The target is a bacterial HicB-like antitoxin domain-containing protein: MKQRRDIKHFRDLDVYGLAFNLLQLIKGIFMRRKHFPVIVEQDDDGIFIVTCPVFKGCHSYGHTIDEAMENIKEAIGACLDEDITEFDGYTQFVGVRDVEIAV

The starting nanobody, numbered sequentially along its chain: QVQLQESGGGLVQPGGSLRLSCAASGFTSSSGAMSWVRQAPGEGREWVSSILIRIGRTYYADSVKGRFTIARDNVKNTLYLLMDSLKSDDTAVYYCARGDYGASYTGFEYWGQGTQVTVSS

The predicted pose of the binder on its target:
């Protein structure tokens, strides 16, 4: 009979089944998607310029919107790896709205 | 070998000016961003300014906007930070940094060794 304190050293066929199930659970946790707002602008030369306002200094660009979006995703990933202490995660992105003002 | 080397730091009085330089070598210089990031004593790293390499678009932290100017010399492959109206709060080690996919707050792939700027009366 296996003792409770030794469960992580269980070496029978159940070890492989447990490891597989744990890997699937870990994949589910780490595959959880987070949403980050990205502001997309286009300059006079047709370049797409992108900004993630959640992080200070998070900017990129591309010659197509797909390129710009891929680049900002990498920049956001770098922000998360280095600046995790500044990202608290207490607010959730809901959306962006534009407002018309007579000027 | 990819390298970033800062220079131009020093001691200045409040209201003074400095120009920092960052010599970049070993890069293809095809895309991405270059940035200045600073670290005051006992503080974390603080993003200061970035320039998007190919298109030249610039960004500044609110704390330095209007006082600092980032520029890049394409001929010398040198990044500059022109600092005017310096305040004691600007005292820090200033790092040159580069990101291959764009600017990040402090998540850059390449870093220089830093240059000390001290603003004191």
């Amino acid at each position: 009979m296996k003792q409770r304190r030794d469960i992580k050293h269980f070496r029978d066929l159940d070890v492989y089944g447990l490891a597989f199930n744990l890997l699937q659970l870990i994949k589910g946790i780490f595959m959880r998607r987070k949403h980050f707002p990205v502001i997309v602008e286009q300059d006079d030369d047709g370049i797409f310029i992108v900004t993630c306002p959640v992080f200070k200094g998070c900017h990129s660009y591309g010659h197509t919107i797909d390129e710009a979006m891929e680049n900002i995703k990498e920049a956001i990933g770098a922000c998360l790896d280095e600046d995790i202490t500044e990202f608290d995660g207490y607010t959730q992105f809901v959306g962006v709205r534009d407002v018309e003002i007579a000027v | 070998q990819v390298q970033l080397q800062e220079s131009g730091g020093g001691l200045v009085q409040p209201g003074g000016s400095l120009r920092l330089s960052c010599a970049a070598s070993g890069f293809t210089s095809s895309s991405g961003a270059m940035s200045w990031v600073r670290q005051a004593p006992g503080e974390g790293r603080e993003w200061v300014s970035s320039i998007l390499i190919r298109i030249g678009r610039t960004y500044y932290a609110d704390s330095v906007k209007g006082r600092f100017t980032i520029a890049r010399d394409n001929v010398k492959n040198t990044l500059y930070l022109l600092m005017d109206s310096l305040k004691s709060d600007d005292t820090a080690v200033y790092y040159c940094a580069r990101g291959d996919y764009g600017a990040s707050y402090t998540g850059f792939e390449y870093w220089g060794q830093g240059t000390q700027v001290t603003v004191s009366s």

All structures and binding outcomes here come from predictions, and none was measured.

## Mutant 1: Y59S/Y101R/G102L

Y59S/Y101R/G102L was likely a setback relative to the starting design. Binder Y59 in CDR2 had rested against target H59, while Y101 in CDR3 made a backbone hydrogen bond to target S60 and lay against E74. Binder G102 only grazed target H59 and S60. The mutant could not be placed reliably, so lost aromatic packing and crowding by leucine were only possible causes.

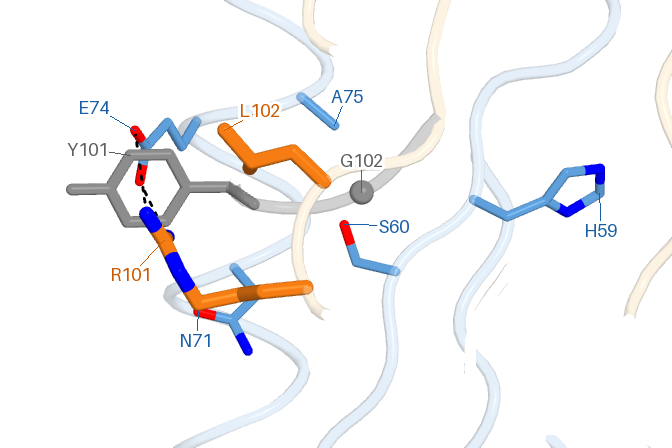
Y101R/G102L near target H59, S60 and E74, with old side chains gray, new ones orange and target residues blue. Throughout, dashed lines are the polar contacts of just the one model drawn; the discussion ignores those that don't recur across predictions.

## Mutant 2: S31T/G99A

The modeling suggested that S31T/G99A loosened binding compared with the starting design, which remained the current lead. Binder S31 in CDR1 had only brushed target Y61, and G99 in CDR3 had no consistent partner. No dependable pose emerged, and the old contacts did not explain the loss.

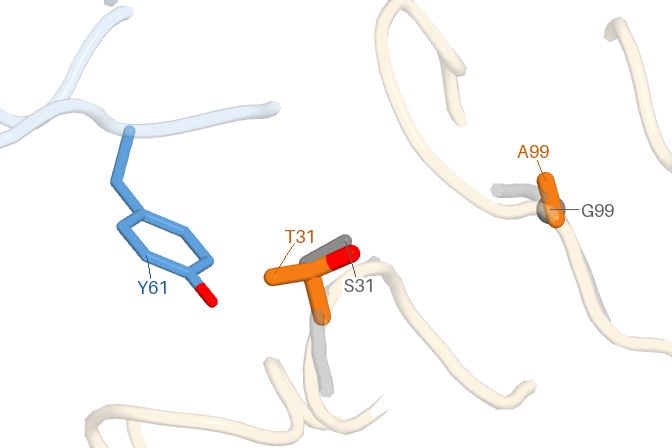
S31T/G99A laid onto the earlier design's pose, with target Y61.

## Mutant 3: S31K/R54D/Y105Q

Swapping in S31K/R54D/Y105Q was predicted to make a stronger binder, and this became the current lead. K31 reached target E67 to form a salt bridge, which serine could not do. In CDR2, R54 had hydrogen-bonded to target H63, whereas D54 bonded to and leaned on target Y61. In CDR3, Y105 had lain against target K56 and E86; Q105 stayed against K56 and hydrogen-bonded to its backbone, a job that suits an amide.

Binder G32 also gained a backbone hydrogen bond to target Y61, and binder R57 settled against target I49. Any of the swaps could have supplied the benefit.

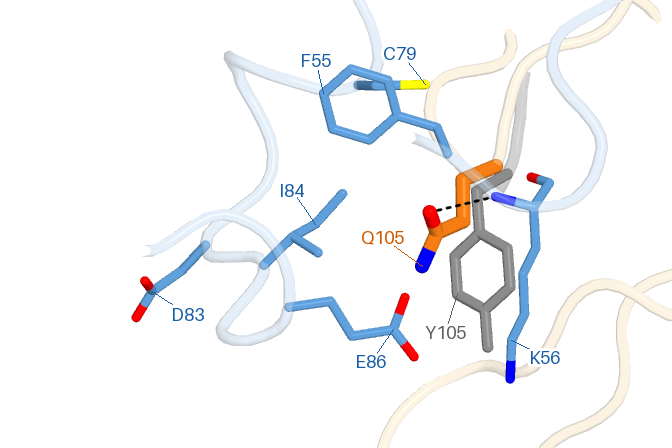
Y105Q beside target F55, K56, C79 and E86.

## Mutant 4: R57Y/D100H/F108Y

Predicted affinity after R57Y/D100H/F108Y improved, and all three swaps were carried forward. Binder R57 in CDR2 had formed a salt bridge with target E41. Y57 gave that up, kept the contact with target I49, and both touched and hydrogen-bonded to target D43. A ring tipped with a hydroxyl plausibly suited this partly greasy, partly acidic patch.

In CDR3, position 100 had no steady partner before or after, Y108 just reached target G57, and Q105 eased off target K56. Y57 offered the clearest explanation, but it was not tested alone.

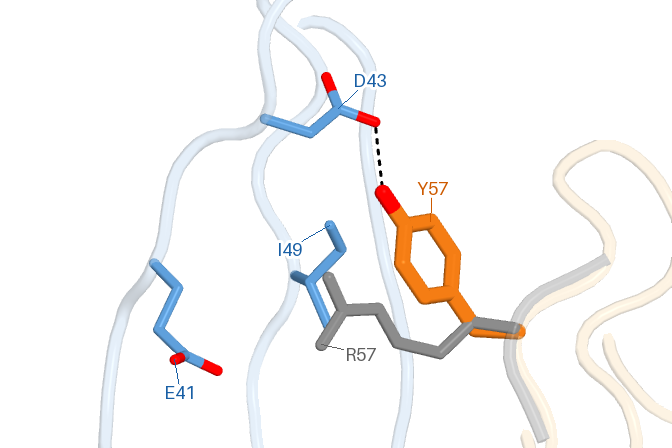
R57Y with target E41, D43 and I49.

## Mutant 5: Q105Y/Y108F

Q105Y/Y108F, which restored two starting CDR3 residues, was likely a step backward and was dropped. Q105 had been only lightly touching target F55, K56, G57 and C79, while Y105 made a backbone-to-backbone hydrogen bond with K56. F108 lost the faint contact with target G57, and binder T106 moved against target E82. These apparent gains and one small loss did not account for the outcome.

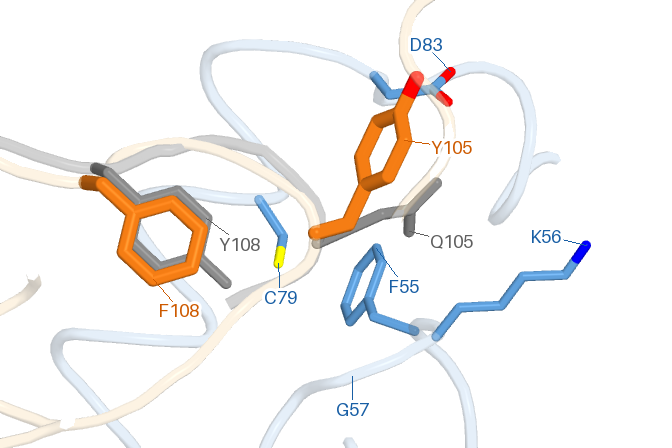
Q105Y/Y108F near target F55, K56, G57 and C79.

## Mutant 6: D54N/A103G

The modeled complex suggested that D54N/A103G tightened binding, making this mutant the current lead. N54 only skimmed target Y61, losing the hydrogen bond that D54 had made. The backbone bond from binder G32 to Y61 also went, as did the salt bridge from binder K31 to target E67, but binder I53 gained a backbone bond to Y61.

G103 kept alanine's backbone pairing with target H59. Further along CDR3, S104 settled against target A78 and Q105 paired backbones with target K56. Removing a methyl group may have let the loop seat more closely, though the effect could not be separated from D54N.

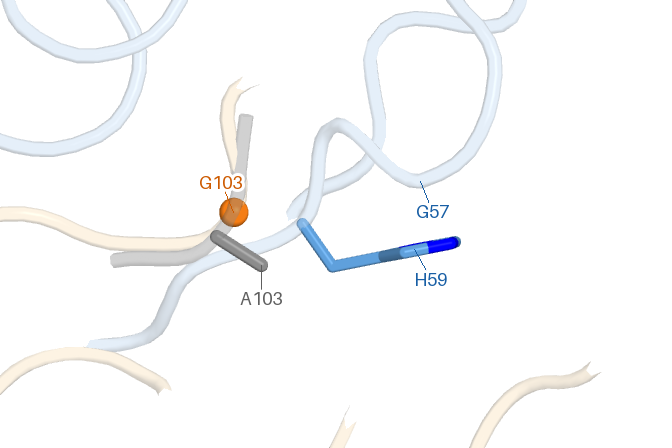
A103G beside target G57 and H59.

## Mutant 7: G32Y/Y59W/Q105D

Swapping in G32Y/Y59W/Q105D was expected to leave a much weaker binder, so the current lead stood. Binder G32 had grazed target Y61, Y59 had rested on target H59, and Q105 had lain against target F55 and K56, bonding to the latter's backbone. No reliable pose was found. The larger rings may not have fitted, and aspartate is shorter than glutamine and lacks its hydrogen-bond donor.

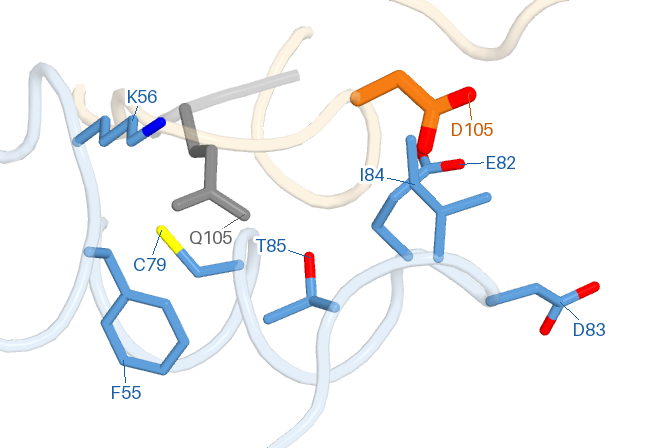
Q105D laid onto the earlier design's pose, near target F55, K56, E82 and D83.

## Mutant 8: N54K/G107W

Predicted affinity after N54K/G107W fell sharply. Both original residues had been marginal contacts, binder N54 with target Y61 and G107 in CDR3 with target A78 and E82. The mutant's position on the target was uncertain. One reading is that tryptophan found no room beside the target helix, although the lysine could also have contributed.

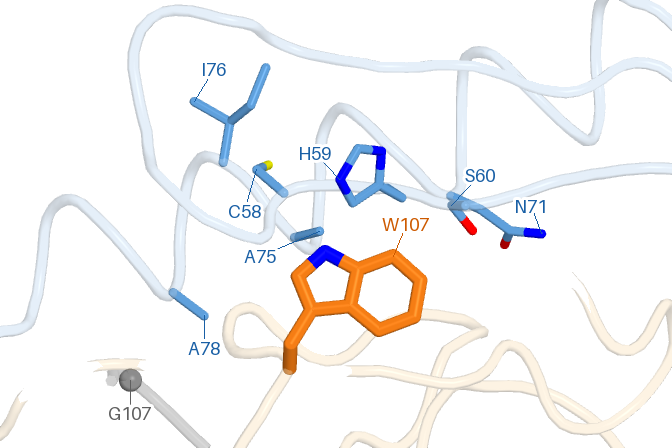
G107W laid onto the earlier design's pose, with target C58, H59, A75 and A78.

## Mutant 9: Y59H/Y101S

Y59H/Y101S was likely a major setback. Binder Y59 had packed against target H59, and binder Y101 had covered target N71 and E74 while making its backbone bond to S60. No trustworthy complex was obtained. As in mutant 1, both tyrosines were replaced together, which suggested that at least one mattered without showing which.

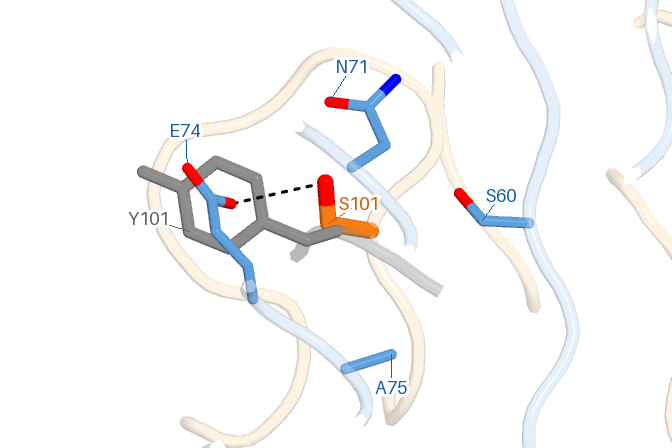
Y101S with target S60, N71, E74 and A75.

## Mutant 10: I53L/Y57V/Y59L

The modeling suggested that I53L/Y57V/Y59L greatly loosened binding versus the current lead. These CDR2 positions had supplied a backbone bond to target Y61 from I53, contacts with target D43 and I49 from Y57, and packing against target H59 from Y59. The new contacts could not be resolved. Valine and leucine are hydrophobic but lack tyrosine's reach, flat face and hydroxyl, which may explain the drop.

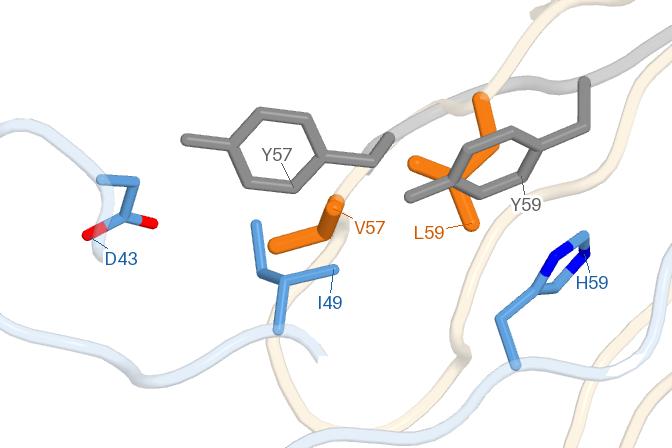
Y57V/Y59L beside target D43, I49 and H59.

## Mutant 11: S50F/I55W/T106M

Swapping in S50F/I55W/T106M was predicted to give a far weaker binder. In CDR2, I55 had nestled against target I47 and Y61, and S50 had brushed target G57; T106 in CDR3 just reached target E82. Every swap added bulk, so crowding was a reasonable guess, but there was no convincing pose to check it against.

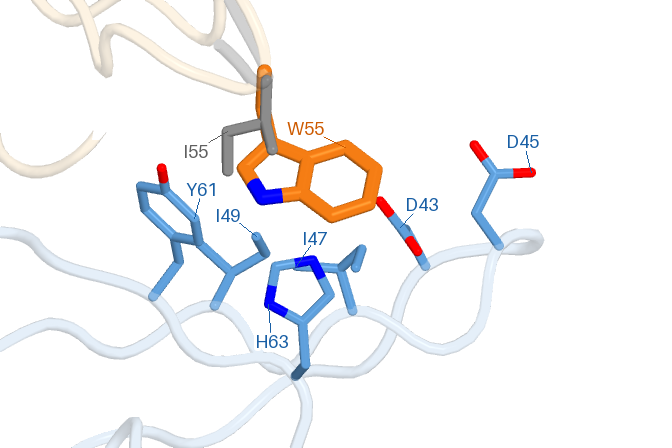
I55W laid onto the earlier design's pose, among target I47, I49, Y61 and H63.

## Mutant 12: I53L/Y101A/T106G

Computed affinity after I53L/Y101A/T106G was greatly reduced. L53 kept the backbone bond to target Y61, and position 106 remained a light contact near target E82. A101, however, lost tyrosine's packing against target N71 and E74, along with the backbone bond to S60.

The binder shifted, breaking the pairing of G103 with target H59 and the contacts of S104 with target A75 and A78. A regained salt bridge from binder K31 to target E67 did not compensate. This pointed to Y101 as an anchor for CDR3, although it was not changed in isolation.

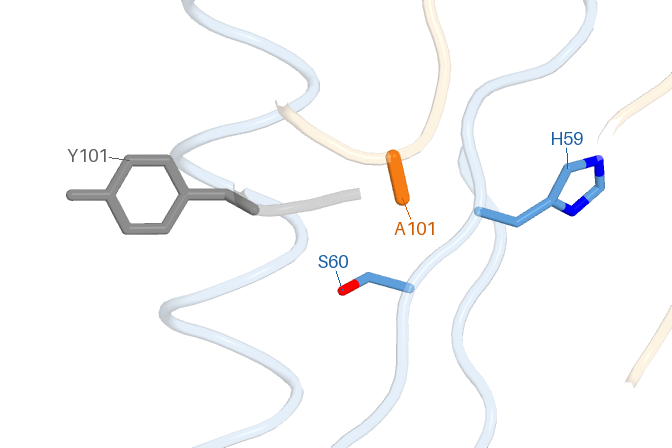
Y101A with the old binder laid onto the new pose, near target H59 and S60.

## Mutant 13: K31S/Y57R/G103A

K31S/Y57R/G103A, a return to three starting residues, was likely a large step backward. Binder K31 had only skimmed target Y61 and N71, whereas Y57 had engaged target D43 and I49, and G103 had paired with target H59. The mutant had no well-defined placement. The result fitted a benefit from Y57 or G103 but could not separate the three swaps.

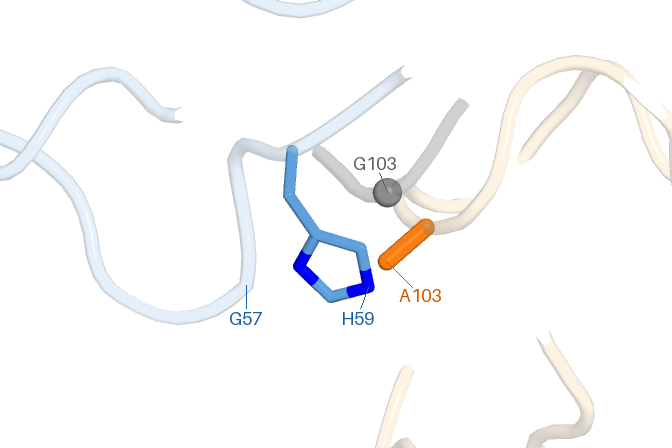
G103A next to target G57 and H59.

## Mutant 14: G103N/Q105E

The modeled complex suggested that G103N/Q105E loosened binding severely. The binder moved, and neither new residue held a steady contact, ending the backbone pairings with target H59 and K56. Binder Y101 lost its hold on target S60 and N71, and S104 lost its bond to target A75. Asparagine may have been too large for its site, while glutamate, despite having glutamine's shape, cannot donate a side-chain hydrogen bond when charged.

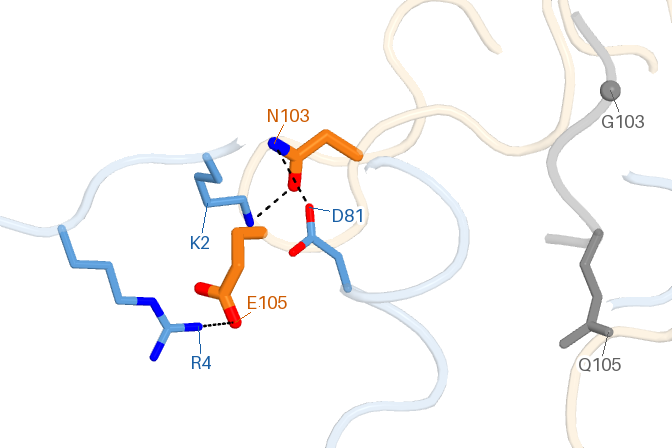
G103N/Q105E with the old binder laid onto the new pose, near target K2, R4 and D81.

## Mutant 15: Y57K/S104T/G107M

Swapping in Y57K/S104T/G107M was expected to weaken binding greatly. Lysine removed the ring that had lain against target D43 and I49. Binder S104 had bonded to the backbone of target A75 and sat against A78, which binder G107 also grazed. With no credible pose for the mutant, crowding against that helix remained an inference.

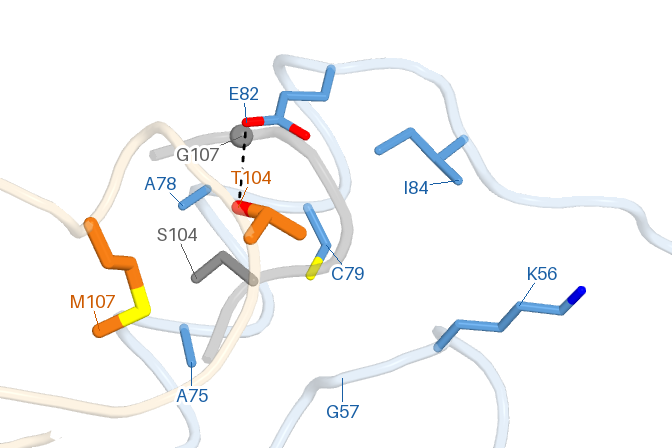
S104T/G107M near target A75, A78, C79 and E82.

## Mutant 16: S104P/Q105E/G107M

Predicted affinity after S104P/Q105E/G107M dropped steeply. The swaps removed the serine that had bonded to target A75 and the glutamine that had bonded to target K56, and added bulk near target A78 and E82. The complex could not be modeled with confidence. Proline has no hydroxyl and restricts the backbone, so it may have disturbed the loop, but both other swaps had also appeared in poorly faring mutants.

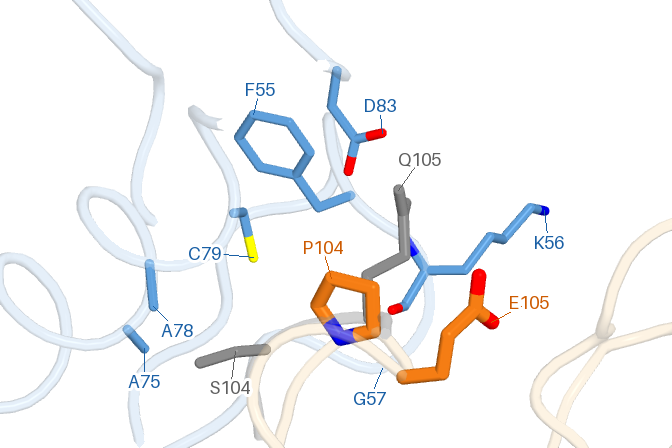
S104P/Q105E with target F55, K56, A75 and A78.

## Mutant 17: K31S/G103A/Q105Y

K31S/G103A/Q105Y was likely a serious setback. Position 31 remained peripheral, and A103 still paired backbones with target H59. Y105 lay against target K56 but lost glutamine's hydrogen bonds there and its packing with target F55, while binder S104 came away from target A78. Since binder Y57 was retained, keeping that tyrosine was evidently not enough, and the looser fit of CDR3 was a plausible cause.

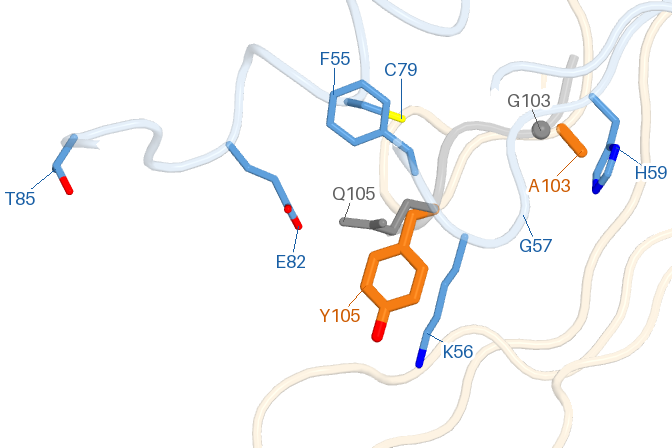
G103A/Q105Y beside target F55, K56, G57 and H59.

## The final design

The best design was mutant 6: QVQLQESGGGLVQPGGSLRLSCAASGFTSSKGAMSWVRQAPGEGREWVSSILINIGYTYYADSVKGRFTIARDNVKNTLYLLMDSLKSDDTAVYYCARGHYGGSQTGYEYWGQGTQVTVSS

It carried S31K/R54N/R57Y/D100H/A103G/Y105Q/F108Y and was predicted to bind far better than the starting nanobody, with moderate confidence in the modeled interface.

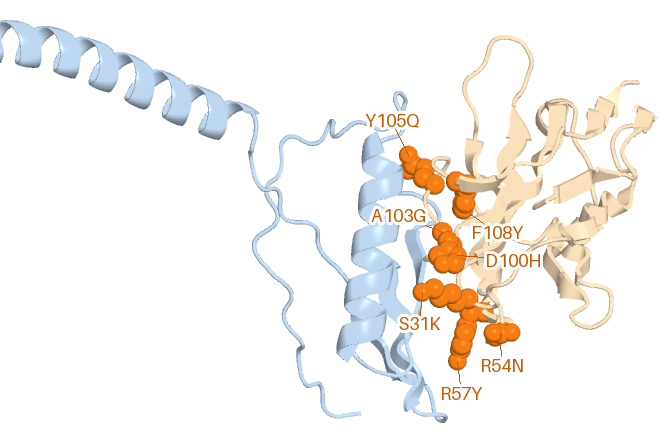
The final complex, with the target pale blue, the binder pale orange and side chains that differ from the start as orange spheres.

## What the predictions favored

The predictions favored a CDR3 lying close along target K56 to S60 and against the neighboring helix. That meant tyrosine at binder position 101 to cover target N71 and E74, glycine at 103 to pair with target H59, a small hydroxyl side chain at 104 for target A75 and A78, and a neutral amide at 105 for target F55 and K56.

In CDR2, they favored aliphatic L52 and I55 around target Y61, a backbone bond from I53 to that same residue, and tyrosines at 57 and 59 against target D43, I49 and H59. Framework R45 formed a salt bridge with target E82 and W47 rested on target K56 and G57, though neither was varied. The salt bridge from binder K31 appeared dispensable.

Because swaps always came in groups, the preferences at individual positions remained inferences. The predictions disfavored combinations that replaced the binder's tyrosines at 57, 59 or 101, put an acid or tyrosine at 105, or added bulk at 55, 103, 104 or 107.